The target was FAD assembly factor SdhE, from bacteria.

Target sequence: MLEDLDIARRRLRFRSWHRGTKETDLILGSFADAHVGGFDAAQLDRYEALLEEEDPDIYAWLTGGVAAPERVRSDVLELLLKFRYQPRP

Starting minibinder sequence: SMKEILTDLLYEVEDLFNEFYAIHFGKEELSKKEKREIKETNKLVDLFYEKLEKKKSLEEQEKFLKETIELIKENIGNSAAEAIEKFRELLDRQ

A model of the two together, with the target as the first chain:
Amino acid sequence: MLEDLDIARRRLRFRSWHRGTKETDLILGSFADAHVGGFDAAQLDRYEALLEEEDPDIYAWLTGGVAAPERVRSDVLELLLKFRYQPRP
Amino acid sequence: SMKEILTDLLYEVEDLFNEFYAIHFGKEELSKKEKREIKETNKLVDLFYEKLEKKKSLEEQEKFLKETIELIKENIGNSAAEAIEKFRELLDRQ
Repeated sequence: MLEDLDIARRRLRFRSWHRGTKETDLILGSFADAHVGGFDAAQLDRYEALLEEEDPDIYAWLTGGVAAPERVRSDVLELLLKFRYQPRP
Repeated sequence: SMKEILTDLLYEVEDLFNEFYAIHFGKEELSKKEKREIKETNKLVDLFYEKLEKKKSLEEQEKFLKETIELIKENIGNSAAEAIEKFRELLDRQ
């Protein structure tokens, strides 16, 4: 059978690429391609929670215009904030 | 192997999803209706993966994937609203 963890990874990659704006799709989709395949179940839960945030808020955090509130801070968010300077896989 | 067969079917579903998005939402300016349709389509795709995960056997996964492929192919030439309705009906039966 297809593994539950792999299905969850593919689901979150798909959500990352289909946010509805070109800029958000490219950032989140590229991040997901680079990182989601290595996430464990707890990291996938944290990434899913991050993706439930509004795109304008996520974009403001990514561009450094607004510091992310403590309620959304996680290891996954830290990876996302640092991603813009890393080569793709 | 059966895992390879299921993986190939899932890739085909995902290719069809991407084709659907390109056809209906691939332009630079989207109407208010199209923006709602993207959000609804995203919900249905999310539900598709959840239903796939909950299948209890290889045979159930294979059947679901094949039904999804056929449904998308039958509706790829229809309006987004018609395709979304048919996809919702399929998922509700799962």

All structures and binding effects here were computed rather than measured, and they may be mistaken.

## Variant 1: Tyr21Asn

Tyr21Asn replaced a ring on binder helix 1 that lay against target Phe14 and His18. This form was predicted to grip the target less tightly than the starting design, which remained the running best. Asn21 hydrogen-bonded to His18 but no longer reached Phe14, so the polar contact was probably a poor substitute for aromatic packing.

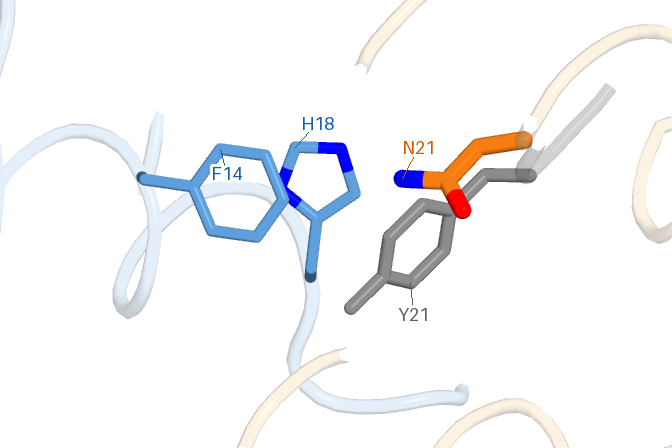
Tyr21Asn beside target Phe14 and His18, with the old side chain gray, the new one orange and target residues blue. Each close-up shows one of several predicted models, with close polar atoms joined by dashes; the text goes by what most predictions agree on, which may be fewer bonds.

## Variant 2: Thr7Leu and Glu53Tyr

Thr7Leu changed a helix 1 residue that grazed target Leu2, and Glu53Tyr a helix 2 residue resting on target Ile7 and the like-charged Asp4. Under these changes, the modelled interface became weaker. Leu7 settled against Leu2 and Tyr53 kept both neighbours, but binder Leu52 lost its contact with Leu2. That loss may have contributed, though neither change was tested alone.

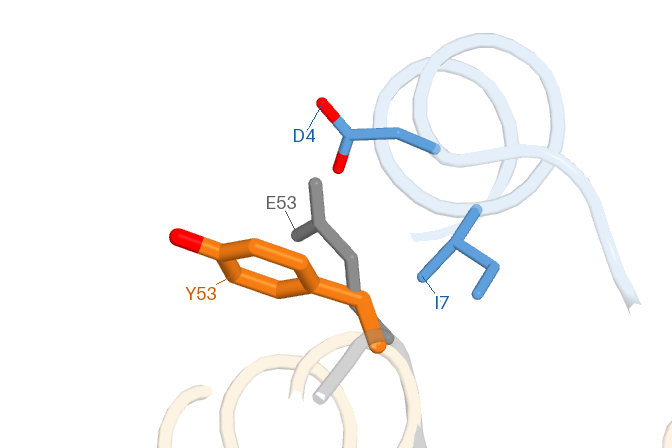
Glu53Tyr with target Asp4 and Ile7.

## Variant 3: Asp46Tyr and Leu52Asn

Asp46Tyr and Leu52Asn modified helix 2, where Asp46 formed a salt bridge with target Arg11 and touched Arg15, and Leu52 met target Leu2 and Ile7. Predicted affinity fell sharply. The binder could not be placed reliably, leaving no new contacts to interpret. Losing the charge pair, the hydrophobic side chain or both could have been responsible.

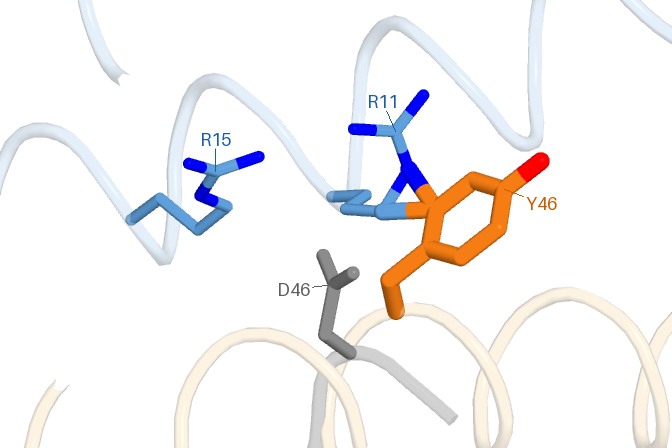
Asp46Tyr with target Arg11 and Arg15.

## Variant 4: Tyr49Glu and Leu58Val

Tyr49Glu removed a helix 2 ring spanning target Ile7, Arg10 and Arg11, while Leu58Val shortened a helix 3 residue touching target Met1. The computed interface was far worse than that of the running best, and no trustworthy binding arrangement emerged. Loss of the broad aromatic surface seemed the likelier cause, although the pairing left this unproven.

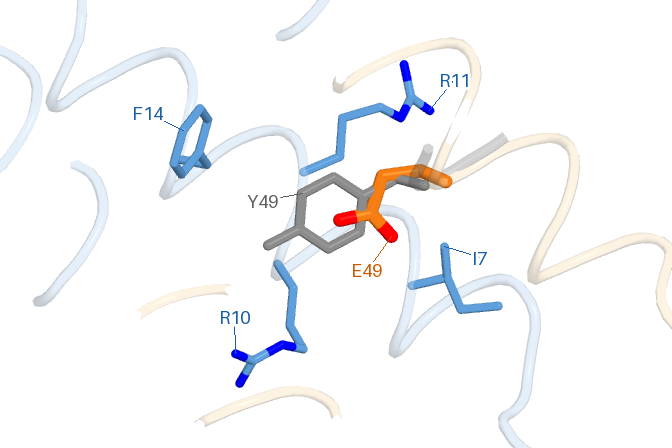
Tyr49Glu among target Ile7, Arg10, Arg11 and Phe14.

## Variant 5: Glu50Lys

Glu50Lys reversed the charge of a helix 2 residue that had no consistent target contact. Predicted affinity afterwards stood far above that of the running best, and the change was carried forward. Lys50 lay along target Arg11 despite their like charges, and binder Leu6 gained contact with target Met1. The benefit may have come from the added packing, or from removing a negative charge near target Glu48.

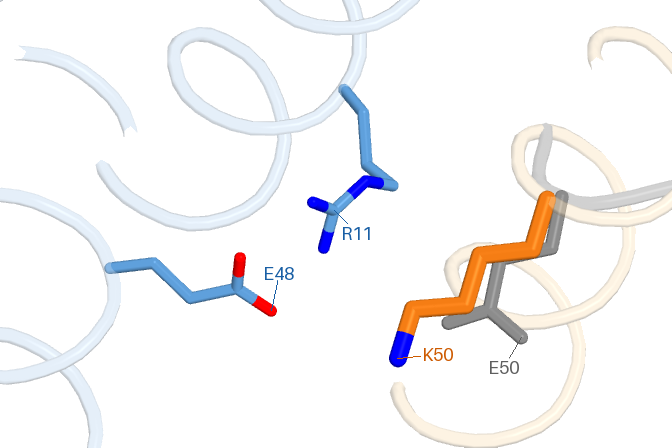
Glu50Lys with target Arg11 and Glu48.

## Variant 6: Tyr49Phe and Lys50Glu

Tyr49Phe took the hydroxyl off a ring that now touched target Ile7, Arg10, Arg11 and Phe14, and Lys50Glu reverted the lysine beside Arg11. The prediction for the pair was a probable impairment. Phe49 kept the ring's neighbours, but Glu50 made no lasting contact and binder Asp46 lost its salt bridge to Arg11. Given variant 5, the reversion was a plausible cause.

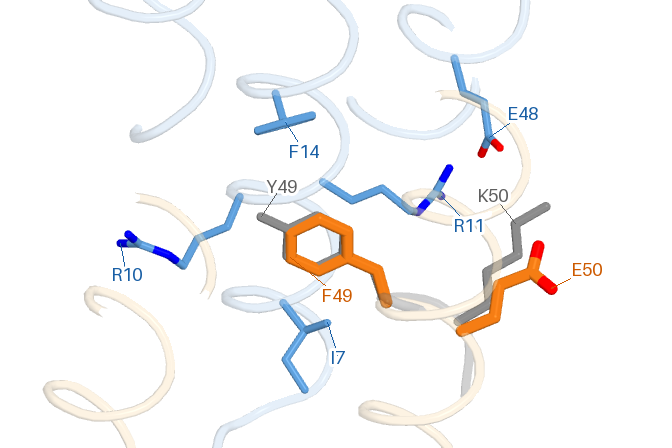
Tyr49Phe and Lys50Glu with target Ile7, Arg10, Arg11, Phe14 and Glu48.

## Variant 7: Asn42Tyr and Tyr49Trp

Asn42Tyr replaced a helix 2 residue hydrogen-bonded to the backbone of target His18, and Tyr49Trp enlarged the ring on target Ile7, Arg10, Arg11 and Phe14. This form was expected to hold the target far less tightly. Tyr42 kept the hydrogen bond and leaned on target His18 and Arg19, but Trp49 missed Phe14, and binder Tyr21 lost it too. Binder Leu6 and Tyr11 also shed contacts, suggesting that the added bulk disturbed the whole fit.

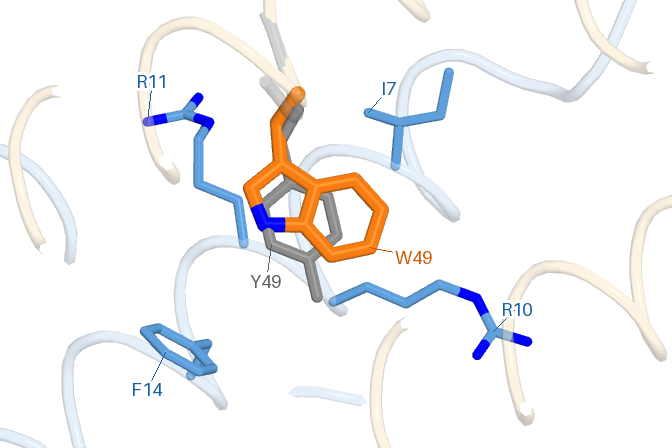
Tyr49Trp among target Ile7, Arg10, Arg11 and Phe14.

## Variant 8: Glu53Ala and Leu90Phe

Glu53Ala trimmed the side chain against target Asp4 and Ile7, and Leu90Phe changed a helix 4 residue with no regular target contact. Under these changes, the modelled interface became neither clearly stronger nor weaker. Ala53 kept Ile7 and ended the like-charge pairing with Asp4, while Phe90 stayed off the target. A salt bridge from binder Lys3 to target Glu3 disappeared, perhaps offsetting any relief.

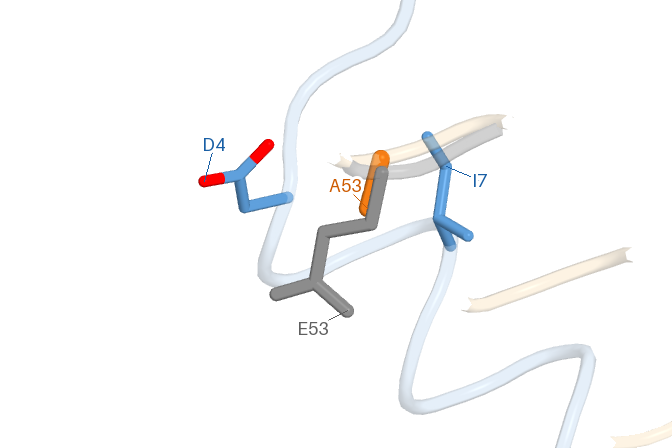
Glu53Ala with target Asp4 and Ile7.

## Variant 9: Leu6Trp

Leu6Trp modified the binder on helix 1, where leucine nestled against target Met1 and Leu2. Computed affinity fell. Trp6 met target Ile7 instead, binder Leu10 lost Leu2, and binder Gln61 lost both its Met1 contact and its hydrogen bond to the Leu2 backbone. The large ring apparently loosened the hold on the target's N-terminus.

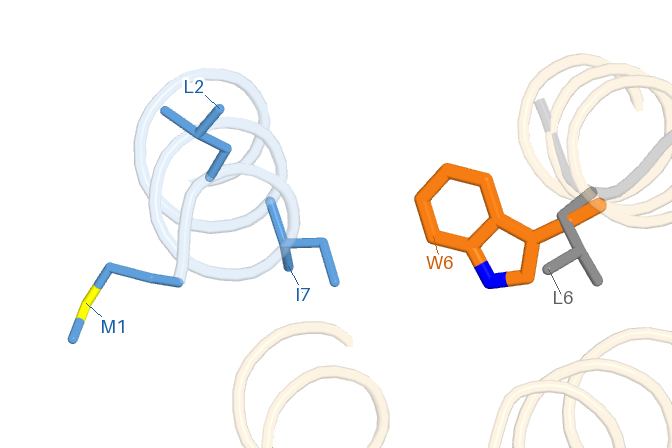
Leu6Trp with target Met1, Leu2 and Ile7.

## Variant 10: Thr7Ile and Ser57Ile

Thr7Ile changed the residue skimming target Leu2, and Ser57Ile a loop residue just reaching target Met1. The predicted interface was about equal to that of the running best. Both isoleucines remained marginal. Binder Lys56 gained a salt bridge to target Asp4, while binder Leu10 and Leu58 lost Leu2 and Met1 respectively, so gains and losses may have cancelled.

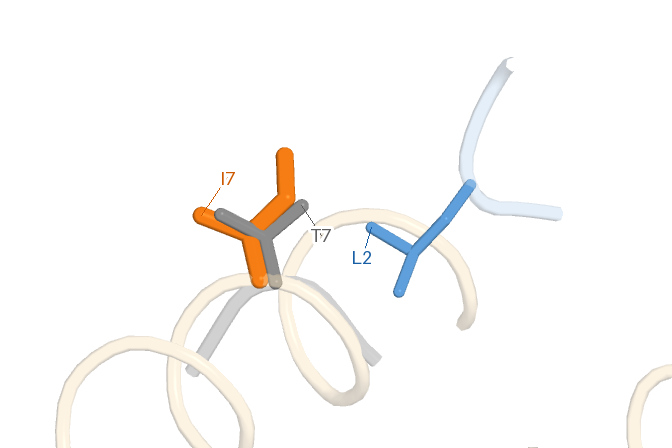
Thr7Ile near target Leu2.

## Variant 11: Tyr11Gln and Leu65Phe

Tyr11Gln replaced a helix 1 ring lying on target Arg10, and Leu65Phe enlarged a helix 3 residue that brushed target Leu2. Expected affinity stood roughly level with that of the running best. Gln11 hydrogen-bonded to Arg10 and Phe65 met Leu2 more fully, while binder Lys3 lost its salt bridge to target Glu3. A ring at position 11 therefore appeared dispensable.

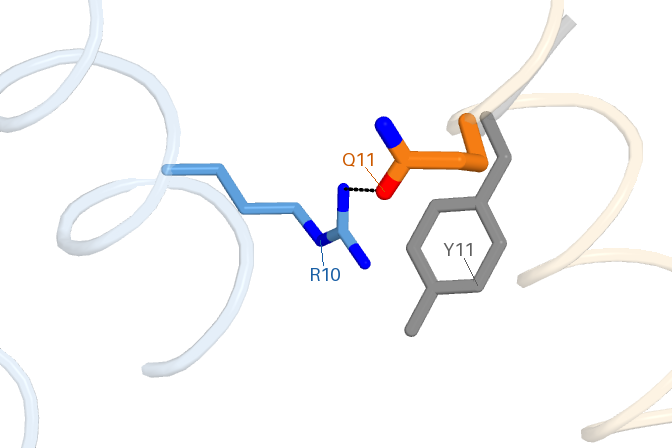
Tyr11Gln beside target Arg10.

## Variant 12: Tyr11Asn and Leu58Ala

Tyr11Asn put a shorter amide in place of the ring on target Arg10, and Leu58Ala cut back the side chain on target Met1. The prediction was a probable improvement, and both changes joined the running best. Asn11 hydrogen-bonded to Arg10, and Ala58 still touched Met1. Glutamine had also bonded to Arg10 without a net gain, so that bond alone did not explain the result, and neither change could be credited separately.

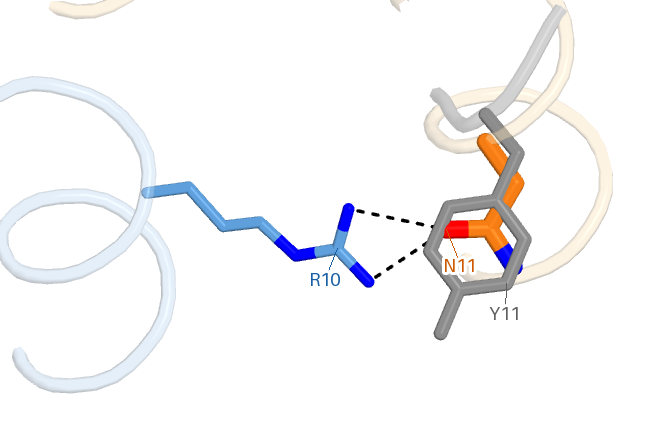
Tyr11Asn beside target Arg10.

## Variant 13: Val45Trp and Glu53Tyr

Val45Trp and Glu53Tyr placed large rings on helix 2, where Val45 touched target Phe14 and Glu53 touched target Asp4 and Ile7. This form was predicted to grip far less tightly. Both rings kept those neighbours, and Tyr53 added a hydrogen bond to Asp4. Binder Tyr21, however, left Phe14 and bonded to target Gly20 and Asp25, while binder Leu10 and Glu14 lost some packing. Crowding probably cost more than the new hydrogen bonds returned.

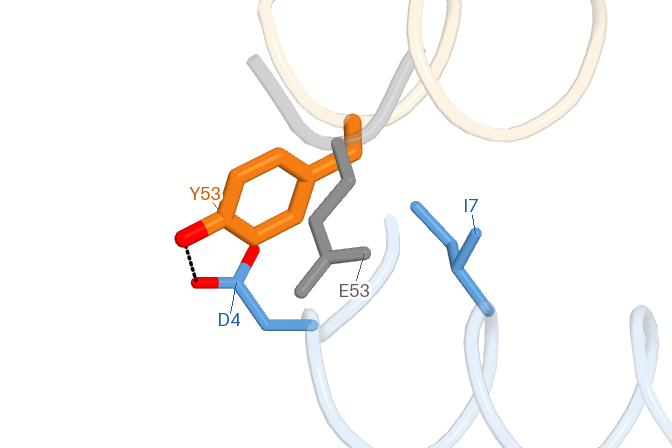
Glu53Tyr with target Asp4 and Ile7.

## Variant 14: Leu10Trp and Glu53Lys

Leu10Trp enlarged a helix 1 residue against target Leu2 and Arg10, and Glu53Lys reversed the charge beside target Asp4 and Ile7. Under this pair, the computed interface became weaker. Trp10 additionally reached target Asp6 and Ile7, and Lys53 touched Asp4 and Ile7 without forming a salt bridge. Binder Lys50 lost its packing on target Arg11, which may have outweighed the added contacts.

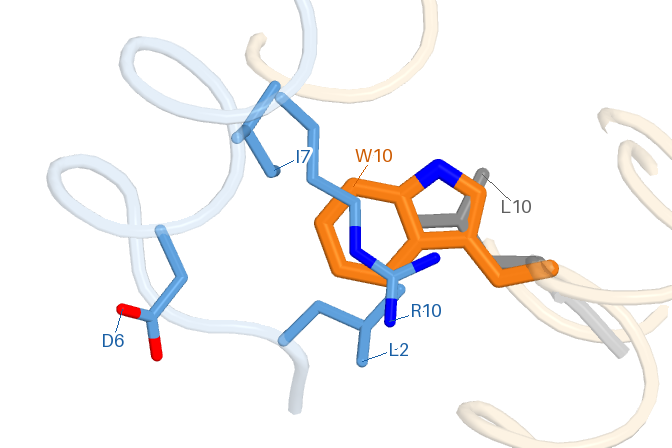
Leu10Trp among target Leu2, Asp6, Ile7 and Arg10.

## Variant 15: Leu71Val and Ile76Met

The binder was modified through Leu71Val in helix 3 and Ile76Met in a loop, neither site being in steady contact with the target. Predicted affinity stayed about the same. The new side chains were also away from the interface, which probably explained the lack of effect.

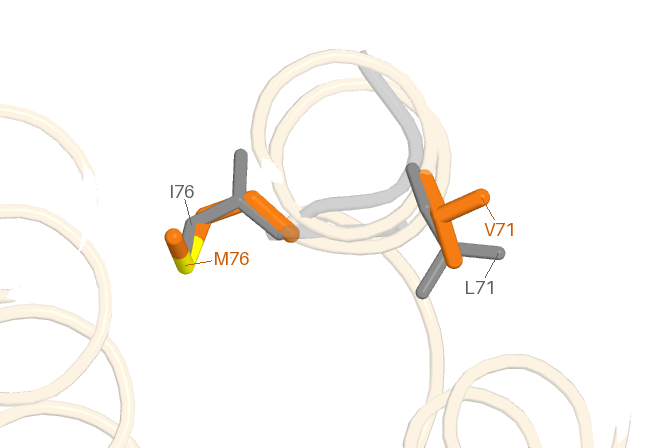
Leu71Val and Ile76Met, with no target residue near enough to draw.

## Variant 16: Ile38His and Glu53Ala

Ile38His changed a helix 2 residue that just grazed target Gly20, and Glu53Ala removed the acid against target Asp4 and Ile7. Modelled affinity stood above that of the running best, and both changes were kept. His38 lightly touched the target loop from His18 to Gly20, and Ala53 retained Ile7, although binder Asp46 now sat near the like-charged target Glu48. Less repulsion from Asp4 may have helped, but Glu53Ala had brought no net gain in variant 8, so His38 or the intervening changes probably mattered too.

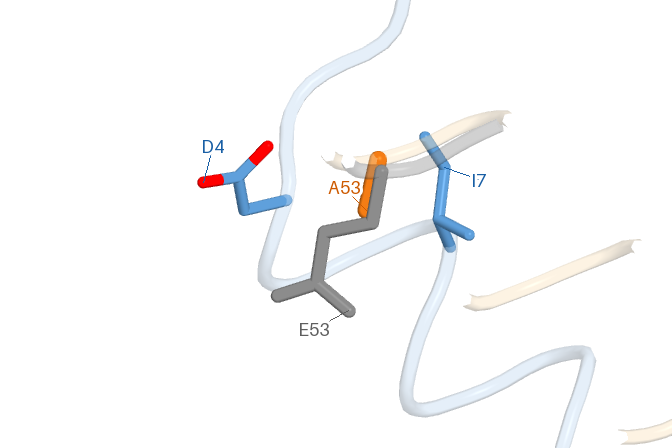
Glu53Ala with target Asp4 and Ile7.

## Variant 17: Thr7Met and Phe17Leu

Thr7Met replaced a residue at the fringe of target Leu2 and Arg10, and Phe17Leu a helix 1 ring on target Phe14. The prediction was a probable wash. Met7 rested on Leu2 and Leu17 still met Phe14, suggesting that a nonaromatic hydrophobic residue could serve at position 17.

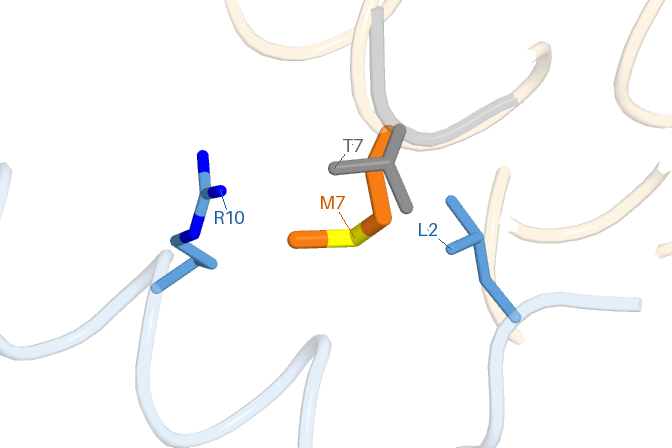
Thr7Met with target Leu2 and Arg10.

## Variant 18: Lys50Leu

Lys50Leu removed the positive charge from the side chain lying along target Arg11. This form was expected to grip about as tightly, and the running best kept its lysine. Leu50 preserved the Arg11 packing, and binder Asp46 was no longer close to target Glu48. The gain in variant 5 thus probably came from packing or from losing glutamate, with little need for a positive charge.

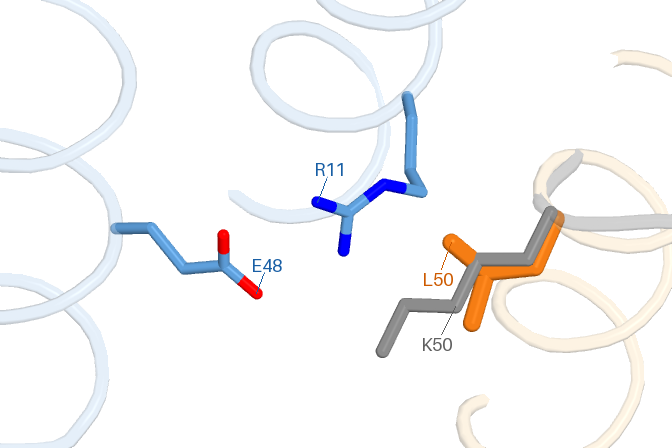
Lys50Leu with target Arg11 and Glu48.

## Variant 19: Asn18Tyr and Ser57Ile

Asn18Tyr replaced a helix 1 residue hydrogen-bonded to target His18, and Ser57Ile the loop residue brushing target Met1. Under these changes, predicted interface strength hardly moved. Tyr18 lay against target Phe14 and His18, Ile57 stayed peripheral, and binder Glu28 gained a salt bridge to target Lys22. The new contacts may have made up for the lost hydrogen bond.

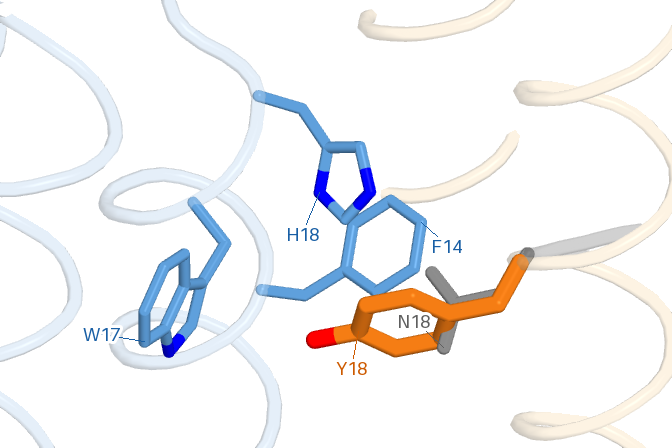
Asn18Tyr with target Phe14, Trp17 and His18.

## The overall best and what the predictions favored

The overall best was variant 16, carrying Tyr11Asn, Ile38His, Glu50Lys, Glu53Ala and Leu58Ala. Its interface was modelled with confidence, and it was predicted to bind far better than the starting design.

Final sequence: SMKEILTDLLNEVEDLFNEFYAIHFGKEELSKKEKREHKETNKLVDLFYKKLAKKKSAEEQEKFLKETIELIKENIGNSAAEAIEKFRELLDRQ

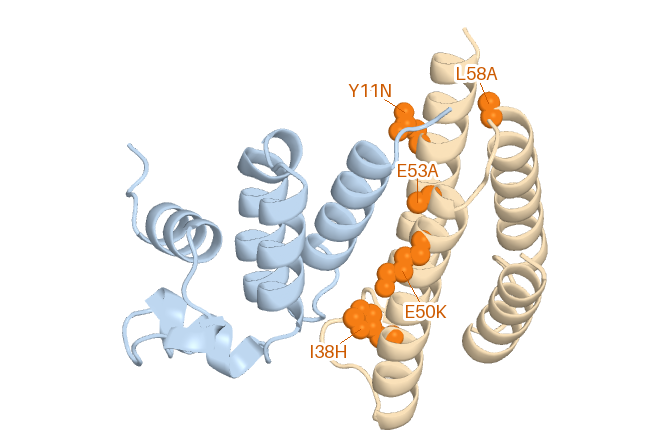
The whole final complex, with the target pale blue, the binder pale orange and side chains that differ from the start as orange spheres.

The predictions favored a binder that packed closely along the target helix bearing Ile7, Arg10, Arg11 and Phe14. Binder Tyr49 spanned that stretch, while Phe17, Tyr21 and the compact Val45 surrounded Phe14. Binder Glu14 and Asp46 supplied acids for the two arginines, and a small amide at position 11 hydrogen-bonded to Arg10. On one flank, binder Asn18 and Asn42 bonded to target His18. On the other, binder Leu6, Leu10, Ala58 and Gln61 held the target's N-terminal Met1 and Leu2.

The clearest preference was for lysine or leucine over glutamate at binder position 50. Leucine at 52 and alanine at 53 suited the surface of target Ile7, although changes there were only tried in pairs. Single changes argued against asparagine at 21 and tryptophan at 6. Paired changes argued, less directly, against giving up Asp46 or the ring at 49, against tryptophan at 10, 45 or 49, and against tyrosine at 42 or 53. Added bulk generally fared poorly when it displaced existing contacts with target Leu2, Arg11 or Phe14.